User: The target is a plasmid stabilisation protein: MTYEVIITPEAEQQIINLHRYITEKAGNVIADNYANALLDYLDGFSTFPHRGNKRDDIRQGMRVTHFRHRTIIAFAVDSRKVFIVGIYHGGQSYETDFL

The starting design is a 94-residue minibinder: MSREEIKRRLREIVREFRRVYARGELEAQFEYMMRHAESLEELAAARALVAAFRIGEPELAEEIIERTAGDIEAAREVYKELFMEQIRLENARR

In silico complex, binder last:
């Protein structure tokens, strides 16, 4: 069974911001590699969408997982779609975005 | 649905994106489509198409349609390519 992975406009902007953050810390090459790896990881939700932990306590239907320990991916699975709703890095709080 | 019929539907989607793009309503039209799309192939191709509009290259639409119609994996790859370009453009734009 295959799902379509949809990155919301808000999550897309967060990936753009993350790339900028990593560029400032480690340069464009590392930032590009990180963003590409993250996008490849997000594509993996097409076959393994129910990863991570349910966080219905924050928002009904929400799940979270980690990418490389420092990036939190907030997402929801609906029908045959996976909506990537948030990308957080370096200890950014995501809980208030969904209350 | 035949590949030619998929292409025809994608051309209609592009026509609508072009119509709303000048009015600053591209993202609203794409959000409507995400909520109402019933075909995963169509949705995947539409994600790639809207990415081309976001980077200011809507003229790529026909090439994208040719590459992605009926091929979800190709559509995902095109989306990734265009989104990486969007990242680079946005972060160089300071």
């Amino acid at each position: 069974m295959t799902y379509e992975v949809i990155i919301t406009p808000e999550a897309e902007q967060q990936i753009i911001n993350l790339h900028r953050y990593i560029t400032e810390k480690a340069g464009n090459v590392i930032a590009d590699n990180y963003a590409n790896a993250l996008l490849d990881y997000l594509d993996g939700f097409s076959t393994f969408p129910h990863r991570g932990n349910k966080r219905d306590d924050i928002r009904q239907g929400m799940r979270v997982t980690h990418f490389r320990h420092r990036t939190i991916i907030a997402f929801a699975v609906d029908s045959r779609k996976v909506f990537i709703v948030g990308i957080y890095h370096g200890g950014q709080s995501y809980e208030t975005d969904f209350l | 649905m035949s590949r030619e019929e998929i292409k025809r539907r994608l051309r209609e989607i592009v026509r609508e994106f072009r119509r709303v793009y000048a009015r600053g309503e591209l993202e609203a039209q794409f959000e409507y489509m995400m909520r109402h799309a019933e075909s995963l192939e169509e949705l995947a191709a539409a994600r790639a198409l809207v990415a081309a509009f976001r980077i200011g290259e809507p003229e790529l639409a026909e090439e994208i349609i040719e590459r992605t119609a009926g091929d979800i994996e190709a559509a995902r790859e095109v989306y990734k390519e265009l989104f990486m370009e969007q990242i680079r453009l946005e972060n160089a734009r300071r």

How does it sit on the target?

Model: All structures and effects described here are computed predictions, not measurements. Binder helix 5 lies against the target's helices, where its Phe83, Met84 and Ile87 cover a patch including target Ile15, Ile16, His19 and Leu39. Binder helix 3 meets a target strand around Glu4 and Ile6. Salt bridges link basic binder residues to target Glu4, Glu12, Glu24 and Asp40.

User: What does L43F in helix 3 do?

Model: It is predicted to be neutral, so the starting design remains the current lead. Like leucine, phenylalanine rests against target Glu4 and Ile6, but it exchanges Lys81 for Val5. Nearby, binder Arg47 leaves target Glu4 and the Val5 backbone for Asp43. These trades may roughly cancel.

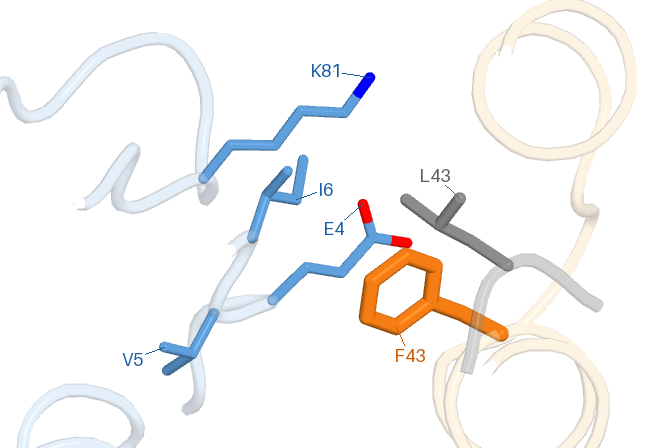
L43F beside target Glu4, Val5, Ile6 and Lys81, with the old side chain gray, the new one orange and target residues blue. The close-ups each come from a single predicted structure, whose polar contacts are dashed; a bond that most other predictions lack is treated as absent in the text.

User: What about F83V/R88G in helix 5?

Model: The pair brings a large predicted loss and is dropped. Binder Phe83 nestles among target Glu12, Ile15, Ile16 and Leu39, while binder Arg88 only grazes Asp32. The variant cannot be placed reliably. Valine may underfill the patch and glycine may loosen the helix, but their effects cannot be separated.

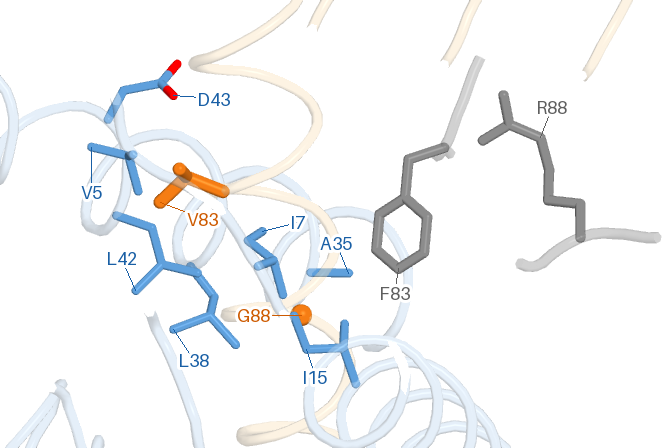
F83V/R88G laid onto the earlier design's pose, near target residues including Ile7, Ile15, Ala35 and Leu38.

User: How does I87Y, on the same helix, fare?

Model: Predicted affinity decreases sharply, and isoleucine stays. Binder Ile87 leans on target His19, whereas the tyrosine variant has no dependable binding position. The larger ring may not fit where the helices meet.

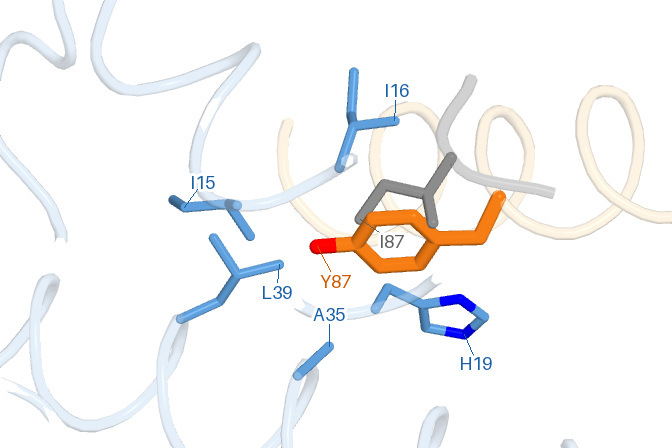
I87Y with target Ile15, Ile16, His19, Ala35 and Leu39.

User: And L40Y in helix 3?

Model: Predicted binding is essentially unchanged, and the replacement is not kept. Binder Leu40 touches Arg80 in a target loop, while tyrosine lies against target Glu4. One contact seems to serve about as well as the other.

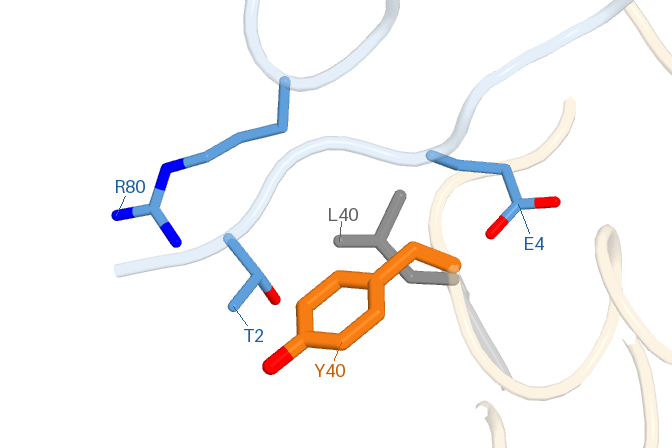
L40Y with target Thr2, Glu4 and Arg80.

User: What happens with F83Y?

Model: It gives a large predicted gain and becomes the current lead. The ring still meets target Glu12, Ile15 and Leu39, and its added hydroxyl forms a hydrogen bond to the Glu12 backbone. That plausibly anchors the ring while preserving most of its nonpolar contact. Elsewhere, binder Phe30 in helix 2 settles against target Ile6, Thr8 and Pro9, while binder Met34 and Tyr79 lose touch with target Ile6 and Ile7, respectively.

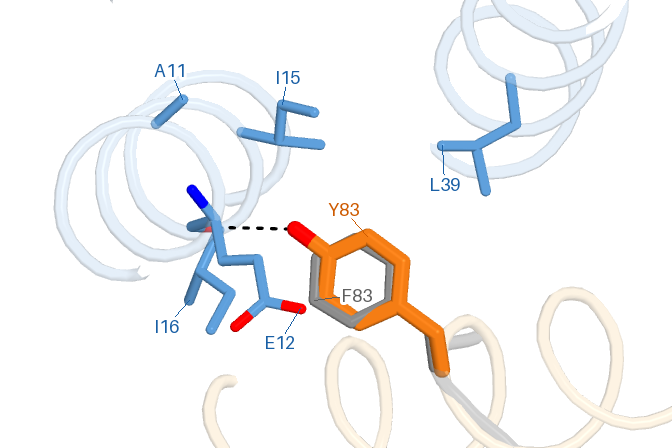
F83Y with target Ala11, Glu12, Ile15, Ile16 and Leu39.

User: What does Y83L do from there?

Model: It is predicted to weaken binding, so Tyr83 stays. Leucine reaches target Glu12 and Leu39 but gives up Ile15 and the backbone hydrogen bond. Binder Phe30 also loses its new contacts. Hydrophobicity alone apparently cannot replace tyrosine's reach and hydroxyl.

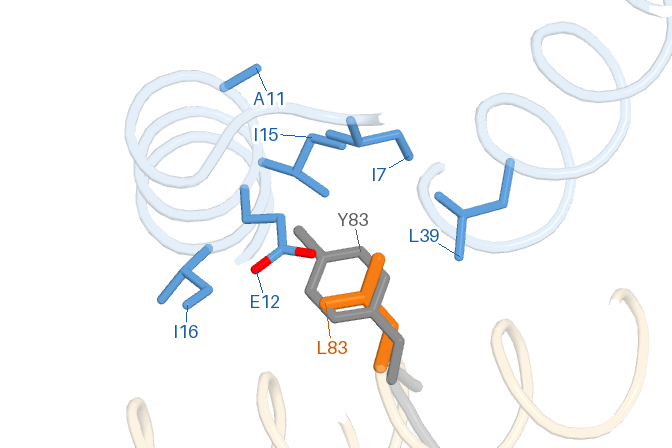
Y83L with target Ile7, Ala11, Glu12, Ile15, Ile16 and Leu39.

User: How about K80T in helix 5?

Model: This variant underperforms badly in silico. In the current lead, binder Lys80 lays its long chain against target Leu39 and pairs its charge with Asp40. Threonine is short, uncharged and less suited to a helix, which may explain why no reliable complex emerges.

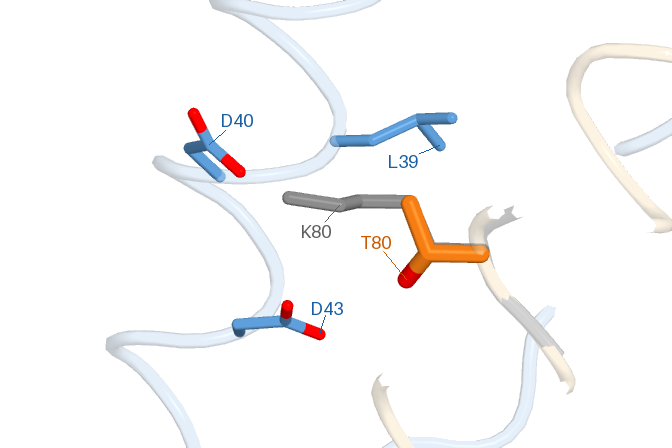
K80T laid onto the earlier design's pose, with target Leu39, Asp40 and Asp43.

User: What is the effect of Q86L/I87A, further along that helix?

Model: Together they are predicted to be strongly deleterious. Binder Gln86 only brushes target Ile16, and binder Ile87 rests on His19; after the replacements, the binder's placement is uncertain. Alanine could leave a gap beside target His19, though the leucine may contribute too.

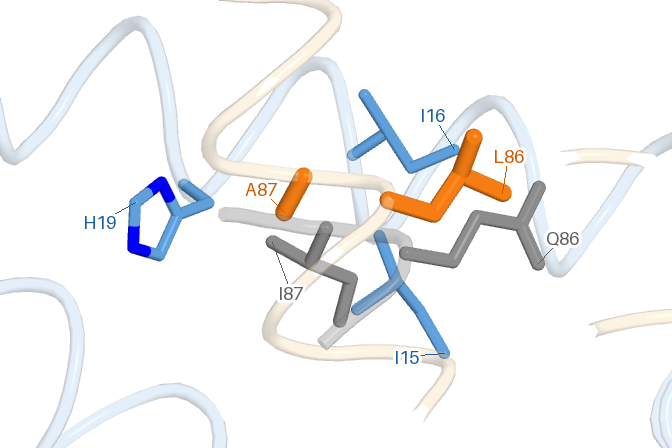
Q86L/I87A with target Ile15, Ile16 and His19.

User: And I87H by itself?

Model: The predicted loss is large. The binder adopts a different pose, in which histidine finds no lasting partner to replace target His19. Taken with the tyrosine result, this suggests that binder position 87 suits isoleucine's branched, nonpolar shape better than a polar ring.

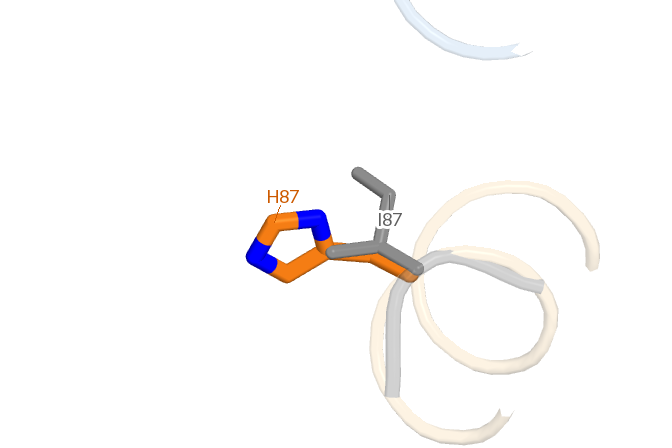
I87H with the old binder laid onto the new pose and no target residue close enough to draw.

User: What comes of L43S/Y83L?

Model: Predicted affinity decreases greatly. Binder Ser43 forms a hydrogen bond to target Glu4 but lacks leucine's contacts with Ile6 and Lys81. Binder Leu83 again loses target Ile15 and the bond to the Glu12 backbone, and the salt bridge from binder Arg76 to target Glu4 disappears. Since Y83L alone costs less, serine probably adds to the damage by covering less of the strand.

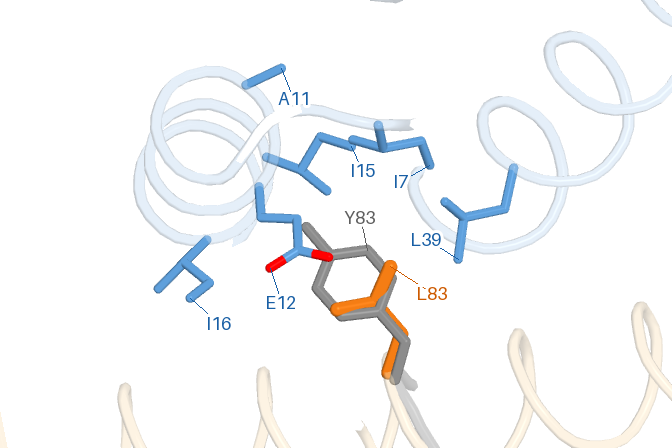
The Y83L replacement with target Ile7, Ala11, Glu12, Ile15, Ile16 and Leu39.

User: How does R54V/R76E, spanning helices 3 and 5, compare?

Model: It falls far below the current lead in silico. In the starting structure, binder Arg54 pairs with target Glu12, and binder Arg76 holds target Glu4 and the Tyr3 backbone. The variant has no trustworthy pose. Removing one positive charge and reversing another likely suits this acidic surface poorly, but neither replacement can be singled out.

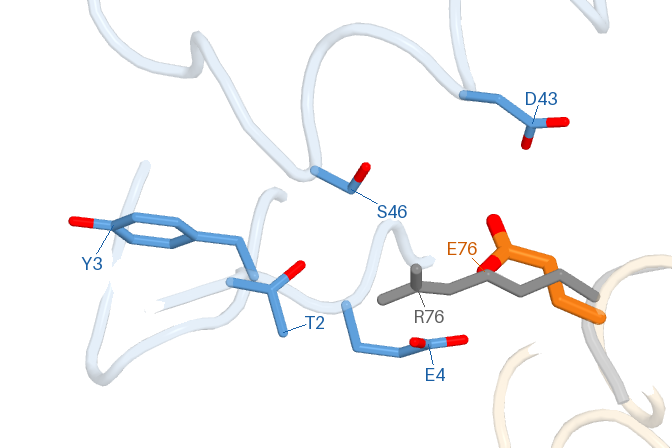
R76E laid onto the earlier design's pose, with target Thr2, Tyr3, Glu4, Asp43 and Ser46.

User: What about L40M/L43F?

Model: The combination is predicted to weaken binding substantially. Binder residue 40 moves from target Arg80 to Thr2 and Tyr3, while residue 43 keeps target Glu4 and Ile6 but loses Lys81. Binder Arg47 also loses its salt bridge to target Glu4, and binder Arg76 its bond to the Tyr3 backbone. L43F alone is neutral in the starting design, so the cause could be methionine, the pairing or the changed background.

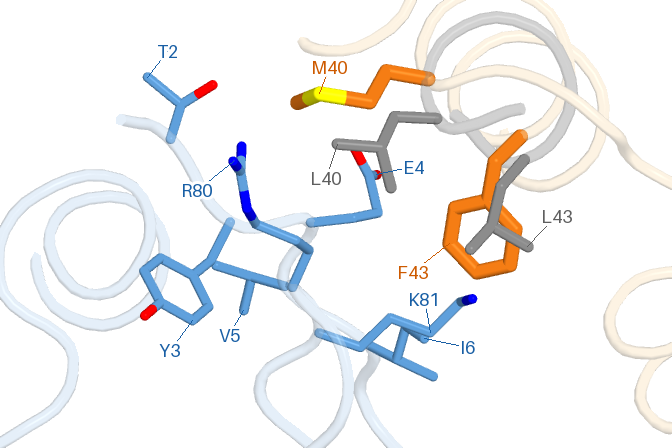
L40M/L43F with target Thr2, Tyr3, Glu4, Val5, Ile6, Arg80 and Lys81.

User: What does Y79W in helix 5 do?

Model: It produces a large predicted loss. Binder Tyr79 donates a hydrogen bond to target Glu12, whereas tryptophan lies against target Ile7. The nonpolar contact apparently fails to make up for the missing hydroxyl, or the bulkier ring fits less well.

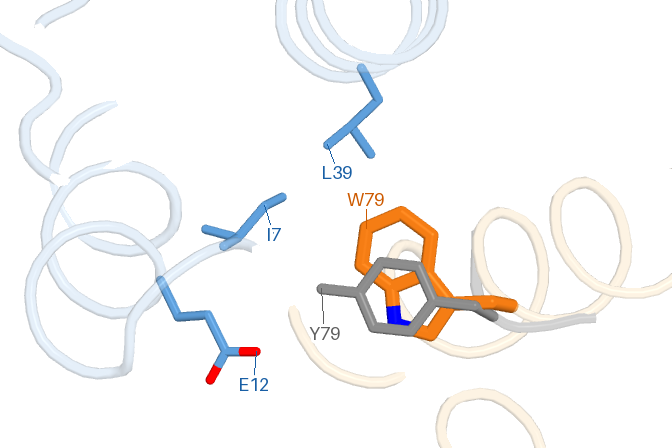
Y79W with target Ile7, Glu12 and Leu39.

User: And L43Q/Q86Y?

Model: This pair is predicted to be highly deleterious. In the current lead, binder Leu43 covers target Glu4, Ile6 and Lys81, and binder Gln86 skims Ile16. A polar residue at 43 may suit the strand poorly, but with both changed and no credible docking, the cause stays open.

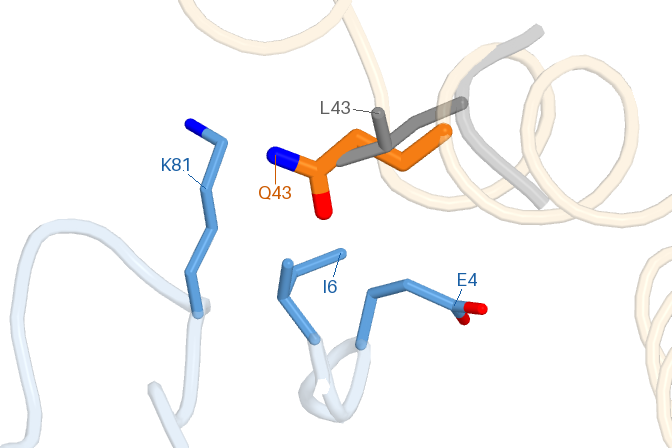
L43Q laid onto the earlier design's pose, with target Glu4, Ile6 and Lys81.

User: How does M84Y in helix 5 turn out?

Model: Predicted affinity decreases steeply, so the current lead still carries only F83Y. Binder Met84 fits against target Ala35, Asn36 and Leu39, while tyrosine holds no consistent contact. Flexible methionine can probably follow this helical surface in a way a rigid ring cannot.

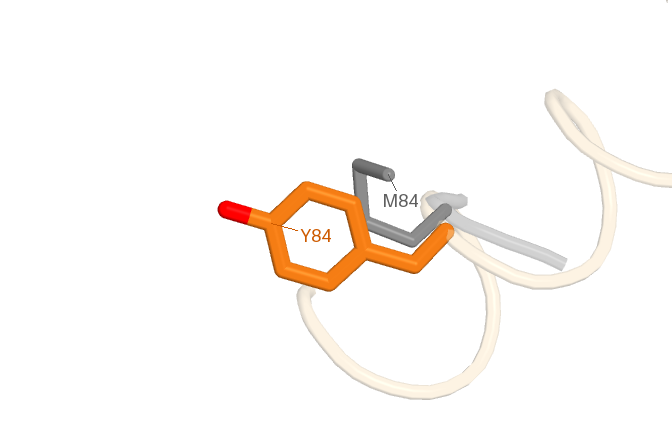
M84Y with the old binder laid onto the new pose and no target residue near enough to show.

User: What happens with E77R/Q86R, both in helix 5?

Model: The variant outperforms the current lead in silico and takes its place. Where glutamine hardly reaches target Ile16, binder Arg86 lies against it and forms a salt bridge with Glu12. Binder residue 77 has no stable target contact before or after. Binder Met34 also regains target Ile6, and binder Lys80 adds a hydrogen bond to target Asn36. The new salt bridge is a plausible contributor, but Arg77 could help through longer-range attraction, and neither replacement is tested alone.

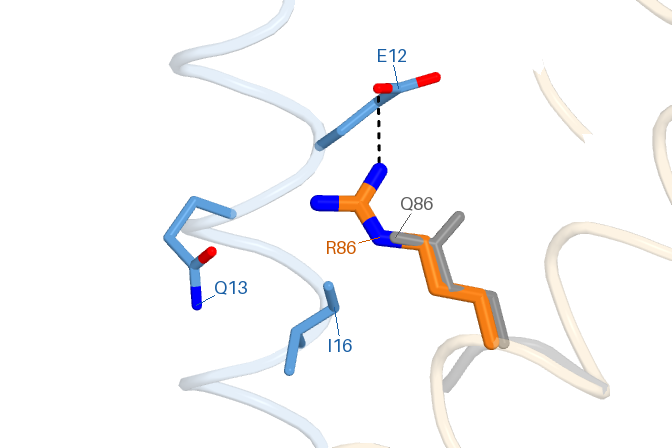
Q86R with target Glu12, Gln13 and Ile16.

User: What about E90F, near the end of that helix?

Model: It is predicted to weaken binding greatly and is not kept. Both glutamate and phenylalanine touch target Ile16, so the local contacts do not explain the result. Farther away, binder Phe30 loses target Ile6 and Pro9 while other contacts form, including binder Tyr83 with target Ile7. This may reflect a less favorable seating of the binder.

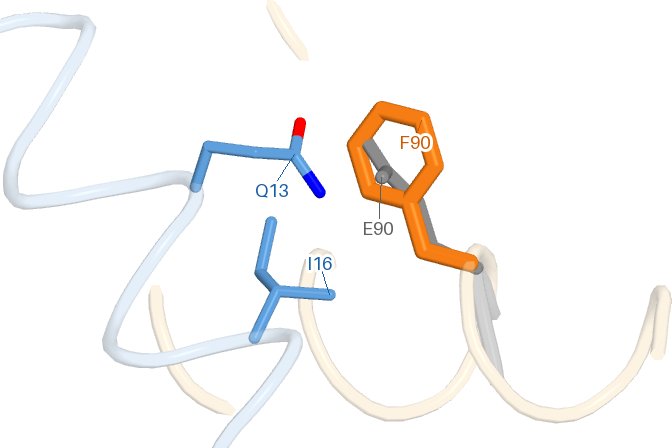
E90F with target Gln13 and Ile16.

User: Which design is best overall?

Model: The design carrying E77R/F83Y/Q86R, which shows a large predicted gain over the start and a confidently modelled interface: MSREEIKRRLREIVREFRRVYARGELEAQFEYMMRHAESLEELAAARALVAAFRIGEPELAEEIIERTAGDIEAARRVYKELYMERIRLENARR

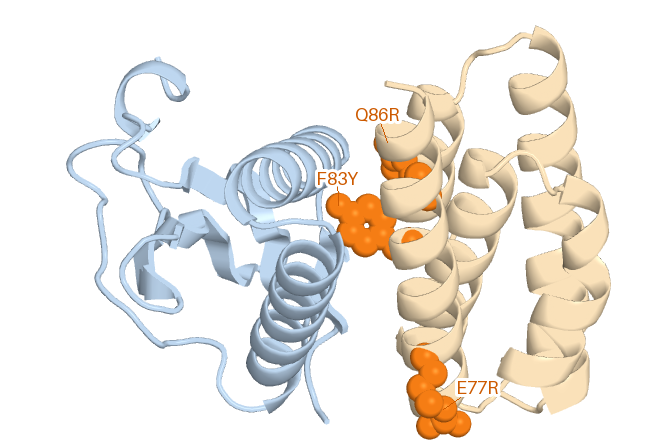
The whole final complex, with the target pale blue, the binder pale orange and the side chains changed by E77R/F83Y/Q86R as orange spheres.

User: What does this target want from a binder?

Model: The predictions favor a helix fitted closely to the patch around target Ile15, Ile16, His19 and Leu39. On the binder, that means tyrosine at 83, combining a ring with a hydrogen bond to the target backbone, flexible methionine at 84 and branched isoleucine at 87.

Around that core, they favor positive charges and hydrogen bond donors facing the target's acids: binder Arg47 and Arg76 toward Glu4, Lys80 toward Asp40, and Tyr79 and Arg86 toward Glu12, with Arg86 supported only alongside Arg77. A nonpolar residue at binder position 43 appears to suit the target strand, which binder Phe30 and Met34 also cover.

Binder positions 40 and 43 each tolerate an aromatic replacement in the starting design, but that does not make changing both safe. The predictions argue against smaller side chains at 83, tyrosine at 84, polar rings at 87, tryptophan at 79, phenylalanine at 90 and stripping the positive charges that face the target.